Researcher: The target is the flagellum-specific peptidoglycan hydrolase FlgJ from Sphingobacterium: MNFKTLKNYVAVLILIVSSYATASAQSNQFYIDKYSPVAQEMMQEHGVPASVILAIAMHESAHGNSKIAKNLNNHFGIKGKNNSKVINSAYKGYKSVLDSYNDFISLVKRKKTTTPLFEENRGQNYKAWVGALAKAGYSRTKDWSAKVIKTIEMYDLDSFDKNPTTISRKLTASK

The starting design is a 65-residue minibinder: DEEEKEEIRMLMKQLKKQLKIIEKQLKELKMFVDPDDPEVKFAIKVLEALKKIAKAMLEELKKML

The two are predicted to dock like this:
Amino acid sequence: MNFKTLKNYVAVLILIVSSYATASAQSNQFYIDKYSPVAQEMMQEHGVPASVILAIAMHESAHGNSKIAKNLNNHFGIKGKNNSKVINSAYKGYKSVLDSYNDFISLVKRKKTTTPLFEENRGQNYKAWVGALAKAGYSRTKDWSAKVIKTIEMYDLDSFDKNPTTISRKLTASK
Amino acid sequence: DEEEKEEIRMLMKQLKKQLKIIEKQLKELKMFVDPDDPEVKFAIKVLEALKKIAKAMLEELKKML
């Protein structure tokens, strides 16, 4: 292979890698910006930290880009029935993404390991919430809790647990 | 010549930068998504192939110095 041909191939590789990296970074931040208000509202209403809701959703849905997220509106990897004609999947289908967020809250409420957290750790101590869900068998992957916690740390998602003022003002204004 | 060798060194530097980007993307994919998702598996396979290609290009450029 001569140098001119190799130089052209290097340029193509740089373009492919750079385009993918840019799209991926924008997708991650776009998901957080879009769904942090939903997660904060659910934290205020139900007690599950917004950081936990967001991190699990991002982990289970590839920031909204997985096949189950796109075709089933399933952001939490919850298994169940679906009527999809596009994919063959064991994952539950929803009419909307918000329905999958609500179903996740219901799932968390059914777990014995999270019951004391609703009384003692409302909107706080995200490590305890993730640990309780792992203990309840939310995922069969051994490293699941560590990956979820790393997602919270990587994107500083616990900042959404500490400042509910924006949600409070929005609820007041809309009423 | 020396001009071409300097251009080769610049391309090698650019390729090393791309390898770091690919490795970061692989780490992020393995962290954020269920590894059993077929789209995740395909993305990992593509990025690992790009990594292998970039390393081969580096070796070819080294031979031209």
């Amino acid at each position: 292979m001569n140098f001119k041909t190799l130089k052209n191939y290097v340029a193509v590789l740089i373009l492919i890698v750079s385009s993918y990296a840019t799209a991926s970074a924008q997708s991650n931040q776009f998901y957080i910006d879009k769904y942090s208000p939903v997660a904060q509202e659910m934290m205020q209403e139900h007690g599950v930290p917004a950081s936990v809701i967001l991190a699990i959703a991002m982990h289970e849905s590839a920031h909204g880009n997985s096949k189950i997220a796109k075709n089933l509106n399933n952001h939490f990897g919850i298994k169940g029935k679906n009527n999809s004609k596009v994919i063959n999947s064991a994952y539950k289908g929803y009419k909307s993404v918000l329905d999958s967020y609500n179903d996740f809250i219901s799932l968390v409420k059914r777990k014995k390991t999270t019951t004391p957290l609703f009384e003692e750790n409302r909107g706080q101590n995200y490590k305890a919430w993730v640990g309780a869900l792992a203990k309840a068998g939310y995922s069969r992957t051994k490293d699941w809790s560590a990956k979820v916690i790393k997602t919270i740390e990587m994107y500083d998602l616990d900042s959404f647990d500490k400042n509910p003022t924006t949600i409070s003002r929005k609820l007041t204004a809309s009423k | 010549d020396e001009e071409e060798k300097e251009e080769i060194r610049m391309l090698m530097k650019q390729l090393k930068k791309q390898l770091k980007i690919i490795e970061k993307q692989l780490k992020e994919l393995k962290m954020f998504v269920d590894p059993d998702d077929p789209e995740v598996k395909f993305a990992i396979k593509v990025l690992e192939a790009l990594k292998k290609i970039a390393k081969a290009m580096l070796e070819e450029l080294k031979k031209m110095l």

How does it sit?

Modeller: None of these binders has been made or assayed, so structures and outcomes alike are predictions. Two binder helices lie along the target's largely hydrophobic stretch from F3 to A21. Near the loop joining them, binder M31 reaches target H59, K150 and M154.

Researcher: What do I53P and L61H do in the second helix?

Modeller: I53 rests on target L13, and L61 on target F3 and L6. The variant is inferior by the score and has no reliable pose. Proline probably disrupts the helix, and histidine may suit that greasy patch poorly.

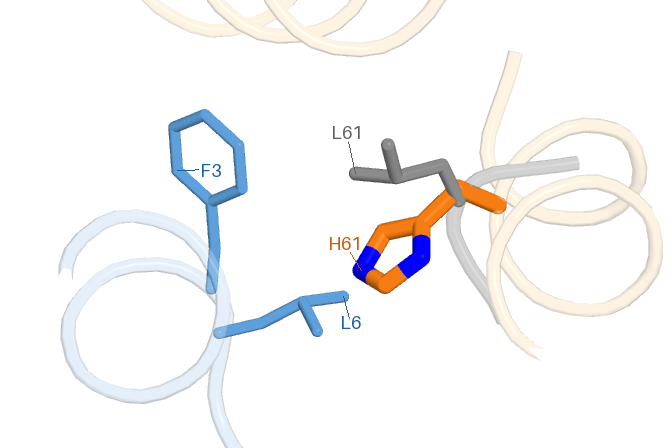
L61H overlaid on the earlier pose near target F3 and L6, with the old side chain gray, the new orange and target residues blue. Each close-up shows one of several predicted models, with close polar atoms joined by dashes; the description keeps to bonds found in a majority of the models.

Researcher: And L15Y with E60Q?

Modeller: L15 meets target V10, while E60 grazes target L6. This pair is expected to reduce affinity greatly. Its placement is uncertain; tyrosine may be too bulky here.

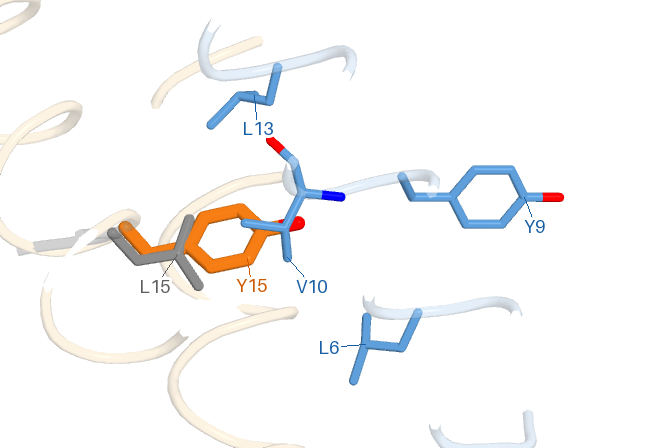
L15Y overlaid on the earlier pose, near target V10 and L13.

Researcher: What about E4L and M31K?

Modeller: E4 touches target F3. M31 lies against target K150 and M154, its backbone hydrogen-bonded to target H59. The replacements are predicted to be harmful. No dependable pose emerges, perhaps because the target's lysines repel the new one.

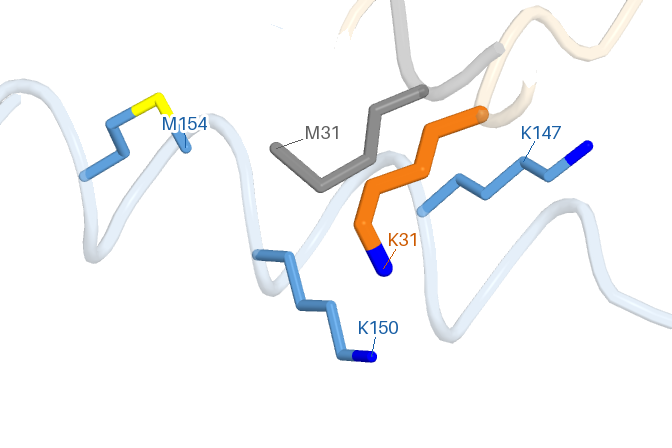
M31K overlaid on the earlier pose, beside target K147, K150 and M154.

Researcher: Suppose K24R, Q25E, F32S and L50M come together?

Modeller: K24 has no steady partner. Q25 touches target Y20 and A21, F32 meets target H63, and L50 skims target L13, I16 and V17. The set is predicted to improve binding and becomes the incumbent. E25 keeps target Y20 and hydrogen-bonds to target S24, while M50 settles against target I16 and V17. Either could explain the gain, since R24 and S32 make little contact.

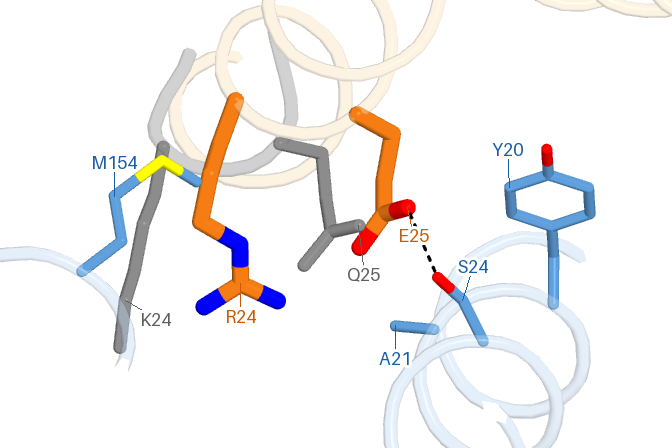
Q25E and K24R with target Y20, A21, S24 and M154.

Researcher: On that background, what about E4L, Q18V, E28T and M64V?

Modeller: E4 touches target F3, Q18 target I14 and V17, and M64 target F3 and L6. E28 hydrogen-bonds to target N28, H63 and Y155. The variant is far inferior by the score, with no trustworthy pose. The shorter, beta-branched side chains may lose reach and destabilize the helices.

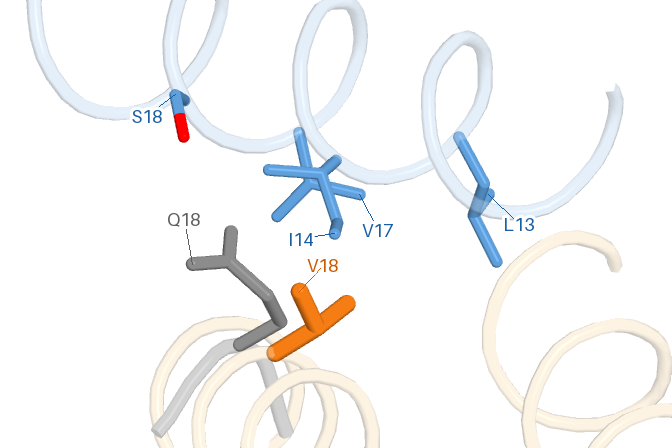
Q18V with target L13, I14, V17 and S18.

Researcher: How do E7D, I22E, E28M and L61F fare?

Modeller: E7 touches target F3 and salt-bridges to target K7, and I22 covers target V17. E28 makes those hydrogen bonds, and L61 meets target F3 and L6. A much weaker binder is expected. Its pose is unresolved, but placing a charge against the target's valine is a plausible cost.

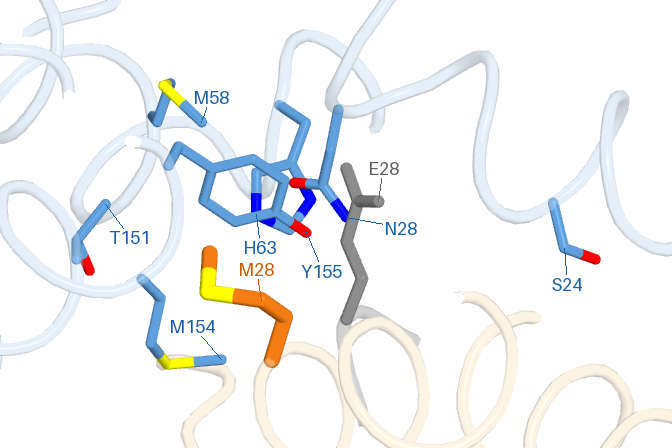
E28M with target S24, N28, H63 and Y155.

Researcher: And I22R with K30A?

Modeller: I22 sits on target V17, and K30 brushes target K147. These are predicted to impair binding severely, leaving no convincing pose. Both charges at position 22 accompany losses, suggesting it needs a nonpolar residue, though neither is isolated.

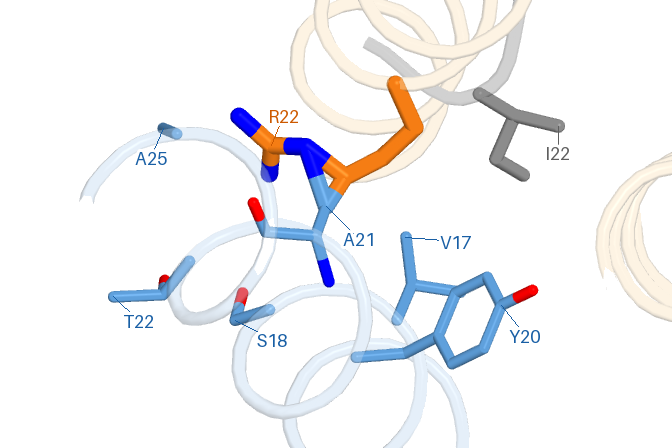
I22R with target V17, S18 and A21.

Researcher: What follows from E4F, M31H, P38Y and M64V?

Modeller: E4 and M64 share target F3, with M64 also on target L6. M31 engages target H59 and K147, and P38 grazes target K67. The combination is expected to reduce affinity. F4 keeps its contact, but Y38 and V64 have none that lasts. H31 loses the backbone bond, and E28 its bonds to target N28 and Y155, so both ends of the interface seem loosened.

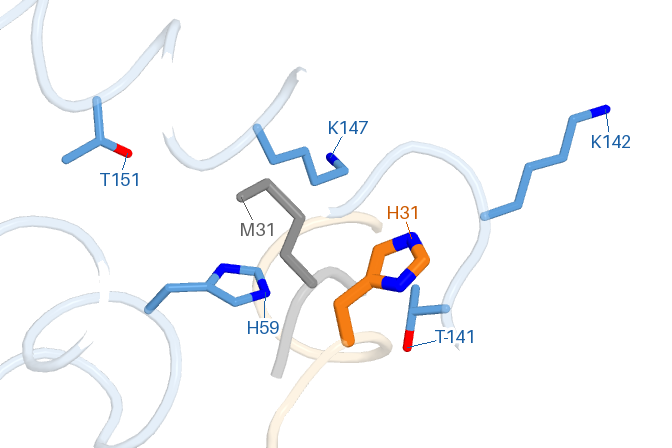
M31H with target H59, K147 and T151.

Researcher: What about L11F, L47A and E60Q?

Modeller: L11 lies on target F3 and K7, L47 on target Y20, and E60 skims target L6. The set is predicted to be very harmful. With no reliable pose, I can only suspect that phenylalanine crowds its site or alanine uncovers the target's tyrosine.

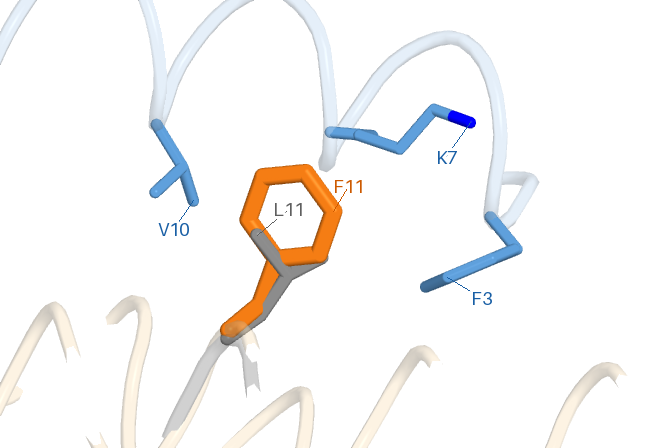
L11F overlaid on the earlier pose, near target F3, K7 and V10.

Researcher: And M31L with A43M?

Modeller: M31 engages target H59 and K147, while A43 hardly reaches target Y20. This variant is superior by the score and becomes the incumbent. L31 keeps both partners and adds target K150 and M154, M43 rests on target Y20, and R24 bonds to the backbone of target M154. Fuller hydrophobic packing, including against the lysines' carbon stems, probably helps.

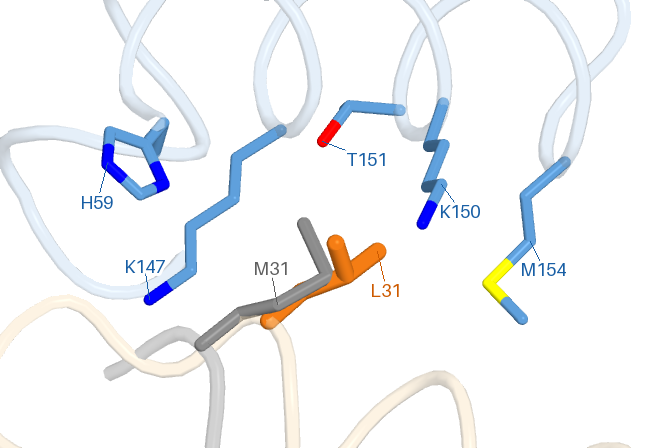
M31L with target H59, K147, K150 and M154.

Researcher: What do L31E and M50Y do there?

Modeller: L31 holds the contacts just described, and M50 touches target I16. Binding is predicted to be greatly impaired. Y50 keeps its partner, while E31 trades the packing and backbone bond for a salt bridge to target K147. Hydrogen bonds from R24 and E25 also vanish. Charge pairing seems a poor substitute for leucine's fit, though tyrosine may contribute.

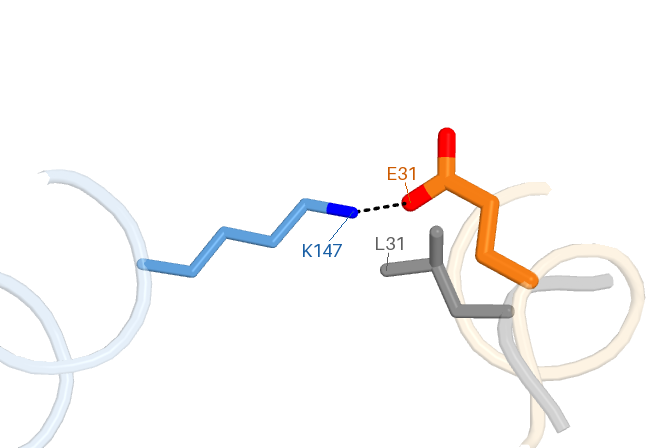
L31E beside target K147, with the old binder overlaid on the new pose.

Researcher: How about E28I, V33S and V40K?

Modeller: E28 now hydrogen-bonds to target S24, N28 and Y155 and touches target M154. V33 meets target H59, and V40 has no steady partner. The replacements are predicted to be harmless but no help, so the incumbent stays. I28 keeps only target M154, while S33 bonds to target H59 and E60. Gains and losses may cancel.

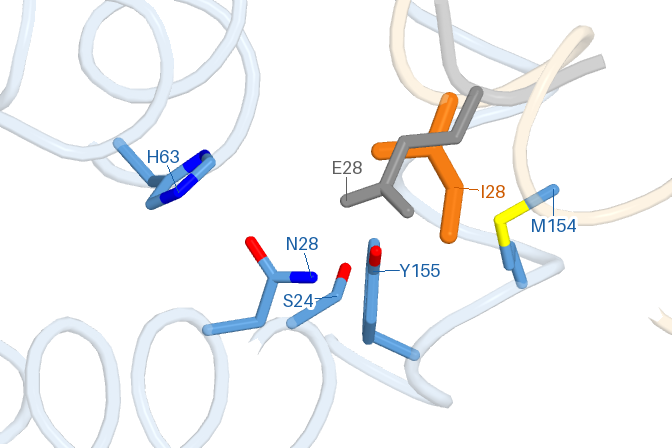
E28I with target S24, N28, M154 and Y155.

Researcher: And E28F with M64I?

Modeller: E28 has that same network, and M64 spans target F3 and L6. This is expected to be a far weaker binder. F28 contacts target H59 instead, and I64 keeps only target F3. The ring may displace the first helix, since Q18, R24 and E25 also lose contacts.

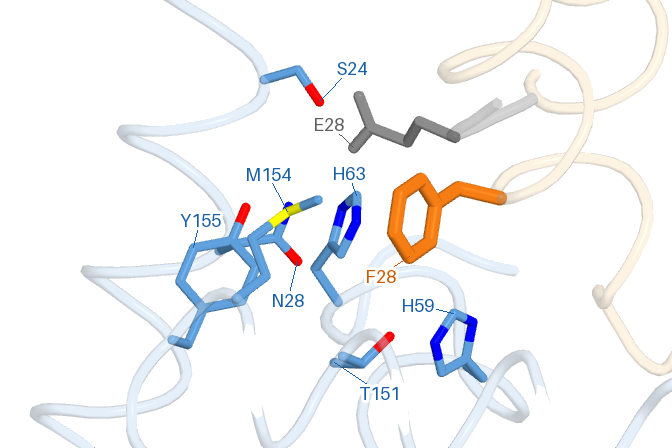
E28F with target H59, M154 and Y155.

Researcher: What happens with E4D and L31V?

Modeller: E4 touches target F3, and L31 engages target H59, K147, K150 and M154. The pair is inferior by the score. D4 loses its contact, and V31 merely brushes target H59 and K147. Both may be too short.

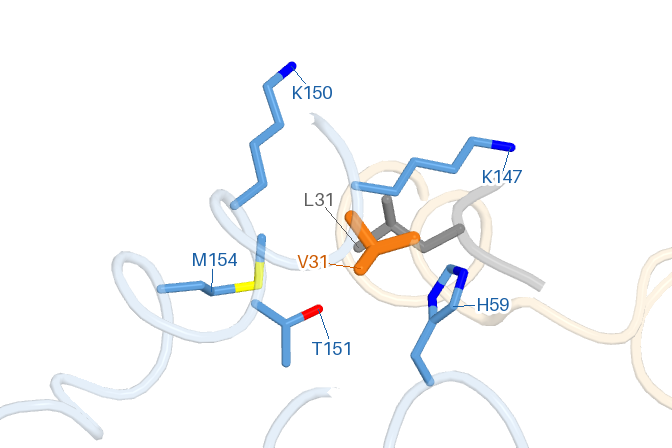
L31V with target H59, K147, K150 and M154.

Researcher: What about K30D, V33G and I53A?

Modeller: K30 grazes target K147, V33 meets target H59, and I53 rests on target L13. Together the replacements are expected to enhance affinity, and they join the incumbent. D30 salt-bridges to target K147 and S32 gains a hydrogen bond to target H63, while G33 and A53 make only glancing contact. Turning repulsion into attraction is a likely reason, though glycine may also relax the loop.

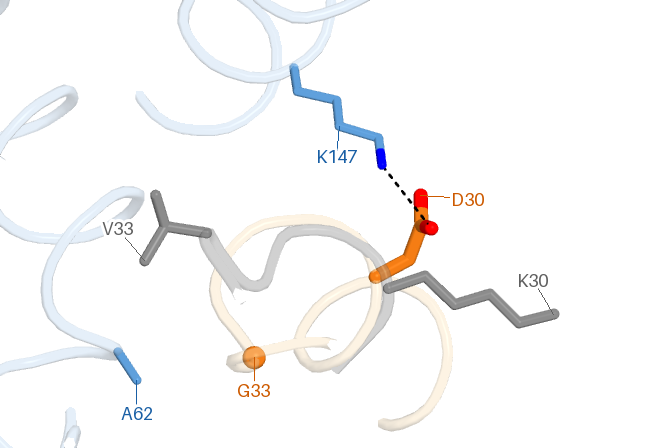
V33G and K30D near target A62 and K147, with the old binder overlaid on the new pose.

Researcher: And K27L with E28I?

Modeller: Both old residues touch target M154; E28 also meets target Y155 and bonds to target S24 and N28. The pair is predicted to be helpful, giving a new incumbent. L27 covers target K150 and M154, and I28 keeps the latter. Nonpolar packing around the methionine, with less positive charge near the lysine, may outweigh the lost bonds.

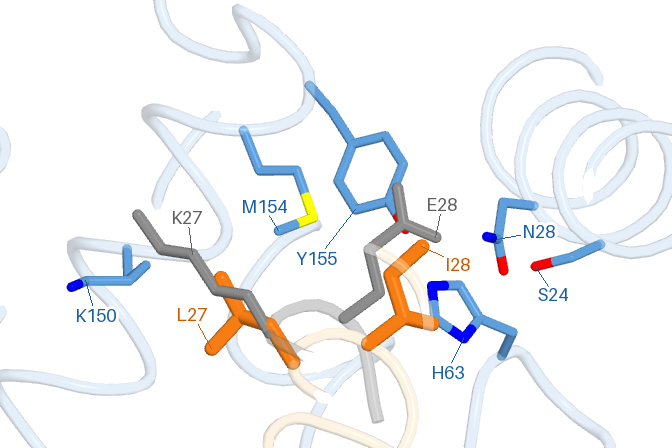
E28I and K27L with target K150, M154 and Y155.

Researcher: How do E4H and L31V compare?

Modeller: E4 still touches target F3, and L31 target H59, K147, K150 and M154. A weaker binder is expected. H4 keeps its contact, but V31 misses target M154, again suggesting that valine lacks reach.

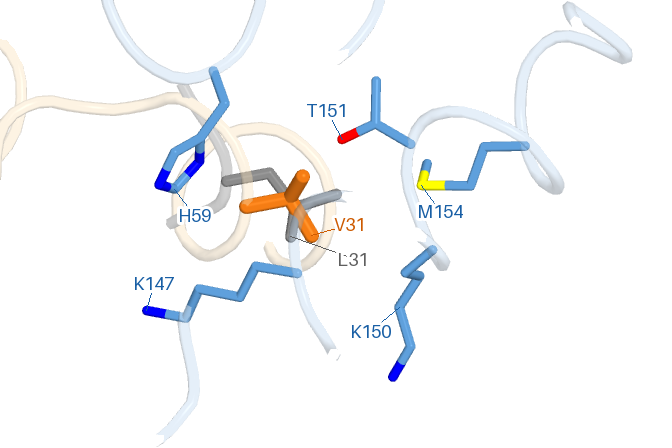
L31V beside target H59, K147, K150 and M154.

Researcher: What about E25D, L27W, A54T and E60R?

Modeller: E25 engages target Y20, A21 and S24, and L27 target K150 and M154. A54 sits on target L13, and E60 skims target L6. These are expected to reduce affinity sharply. D25 loses target A21, W27 shifts from target M154 to K147, and T54 hardly makes contact, although R60 settles on target L6. L31 loses its backbone bond, so the altered sizes probably unseat the binder.

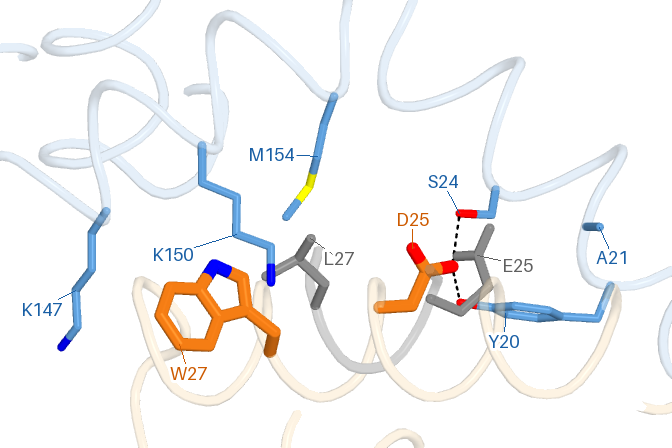
E25D and L27W with target Y20, S24, K147 and M154.

Researcher: And E4R with K17R?

Modeller: E4 touches target F3, and K17 has no steady partner. The variant is about level by the score, so the incumbent stays. R4 keeps the contact and R17 gains none, suggesting that charge matters little at position 4.

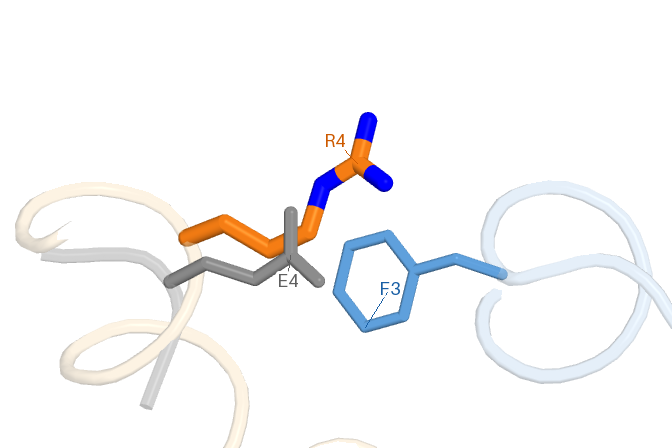
E4R beside target F3.

Researcher: Which design comes out best?

Modeller: The one carrying K24R, Q25E, K27L, E28I, K30D, M31L, F32S, V33G, A43M, L50M and I53A. It has a confidently modelled interface and is far superior to the start by the score: DEEEKEEIRMLMKQLKKQLKIIERELLILDLSGDPDDPEVKFMIKVLEAMKKAAKAMLEELKKML

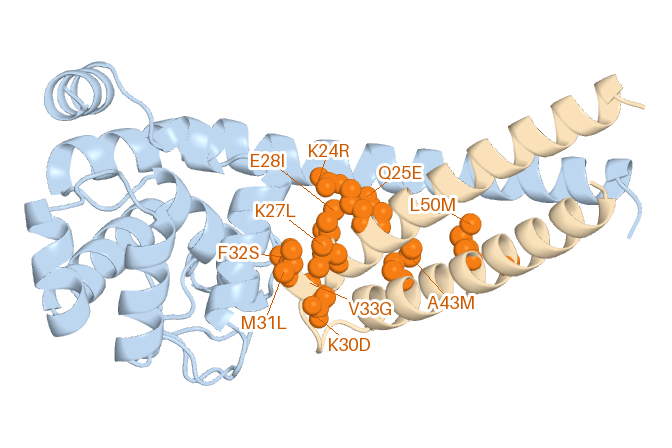
The whole final complex, target pale blue and binder pale orange, with side chains that differ from the start as orange spheres.

Researcher: What does this target want from a binder?

Modeller: The predictions favor a continuous nonpolar face along the target's F3 to Y20 stretch: binder L11, L15, I21 and I22 on one helix, and M43, L47, M50, M57, L61 and M64 on the other. Around target K150 and M154, they favor medium-sized aliphatic residues at binder positions 27, 28 and 31, especially leucine at 31 with its backbone bonded to target H59. Polar pairs complete the interface: E7 with target K7, E25 with target S24, D30 with target K147, and S32 with target H63.

They disfavor charge at binder positions 22 and 31, beta-branched residues at 31 and 64, large rings at 15, 27 and 28, and proline within a helix. Because every variant combines replacements, each preference remains an inference.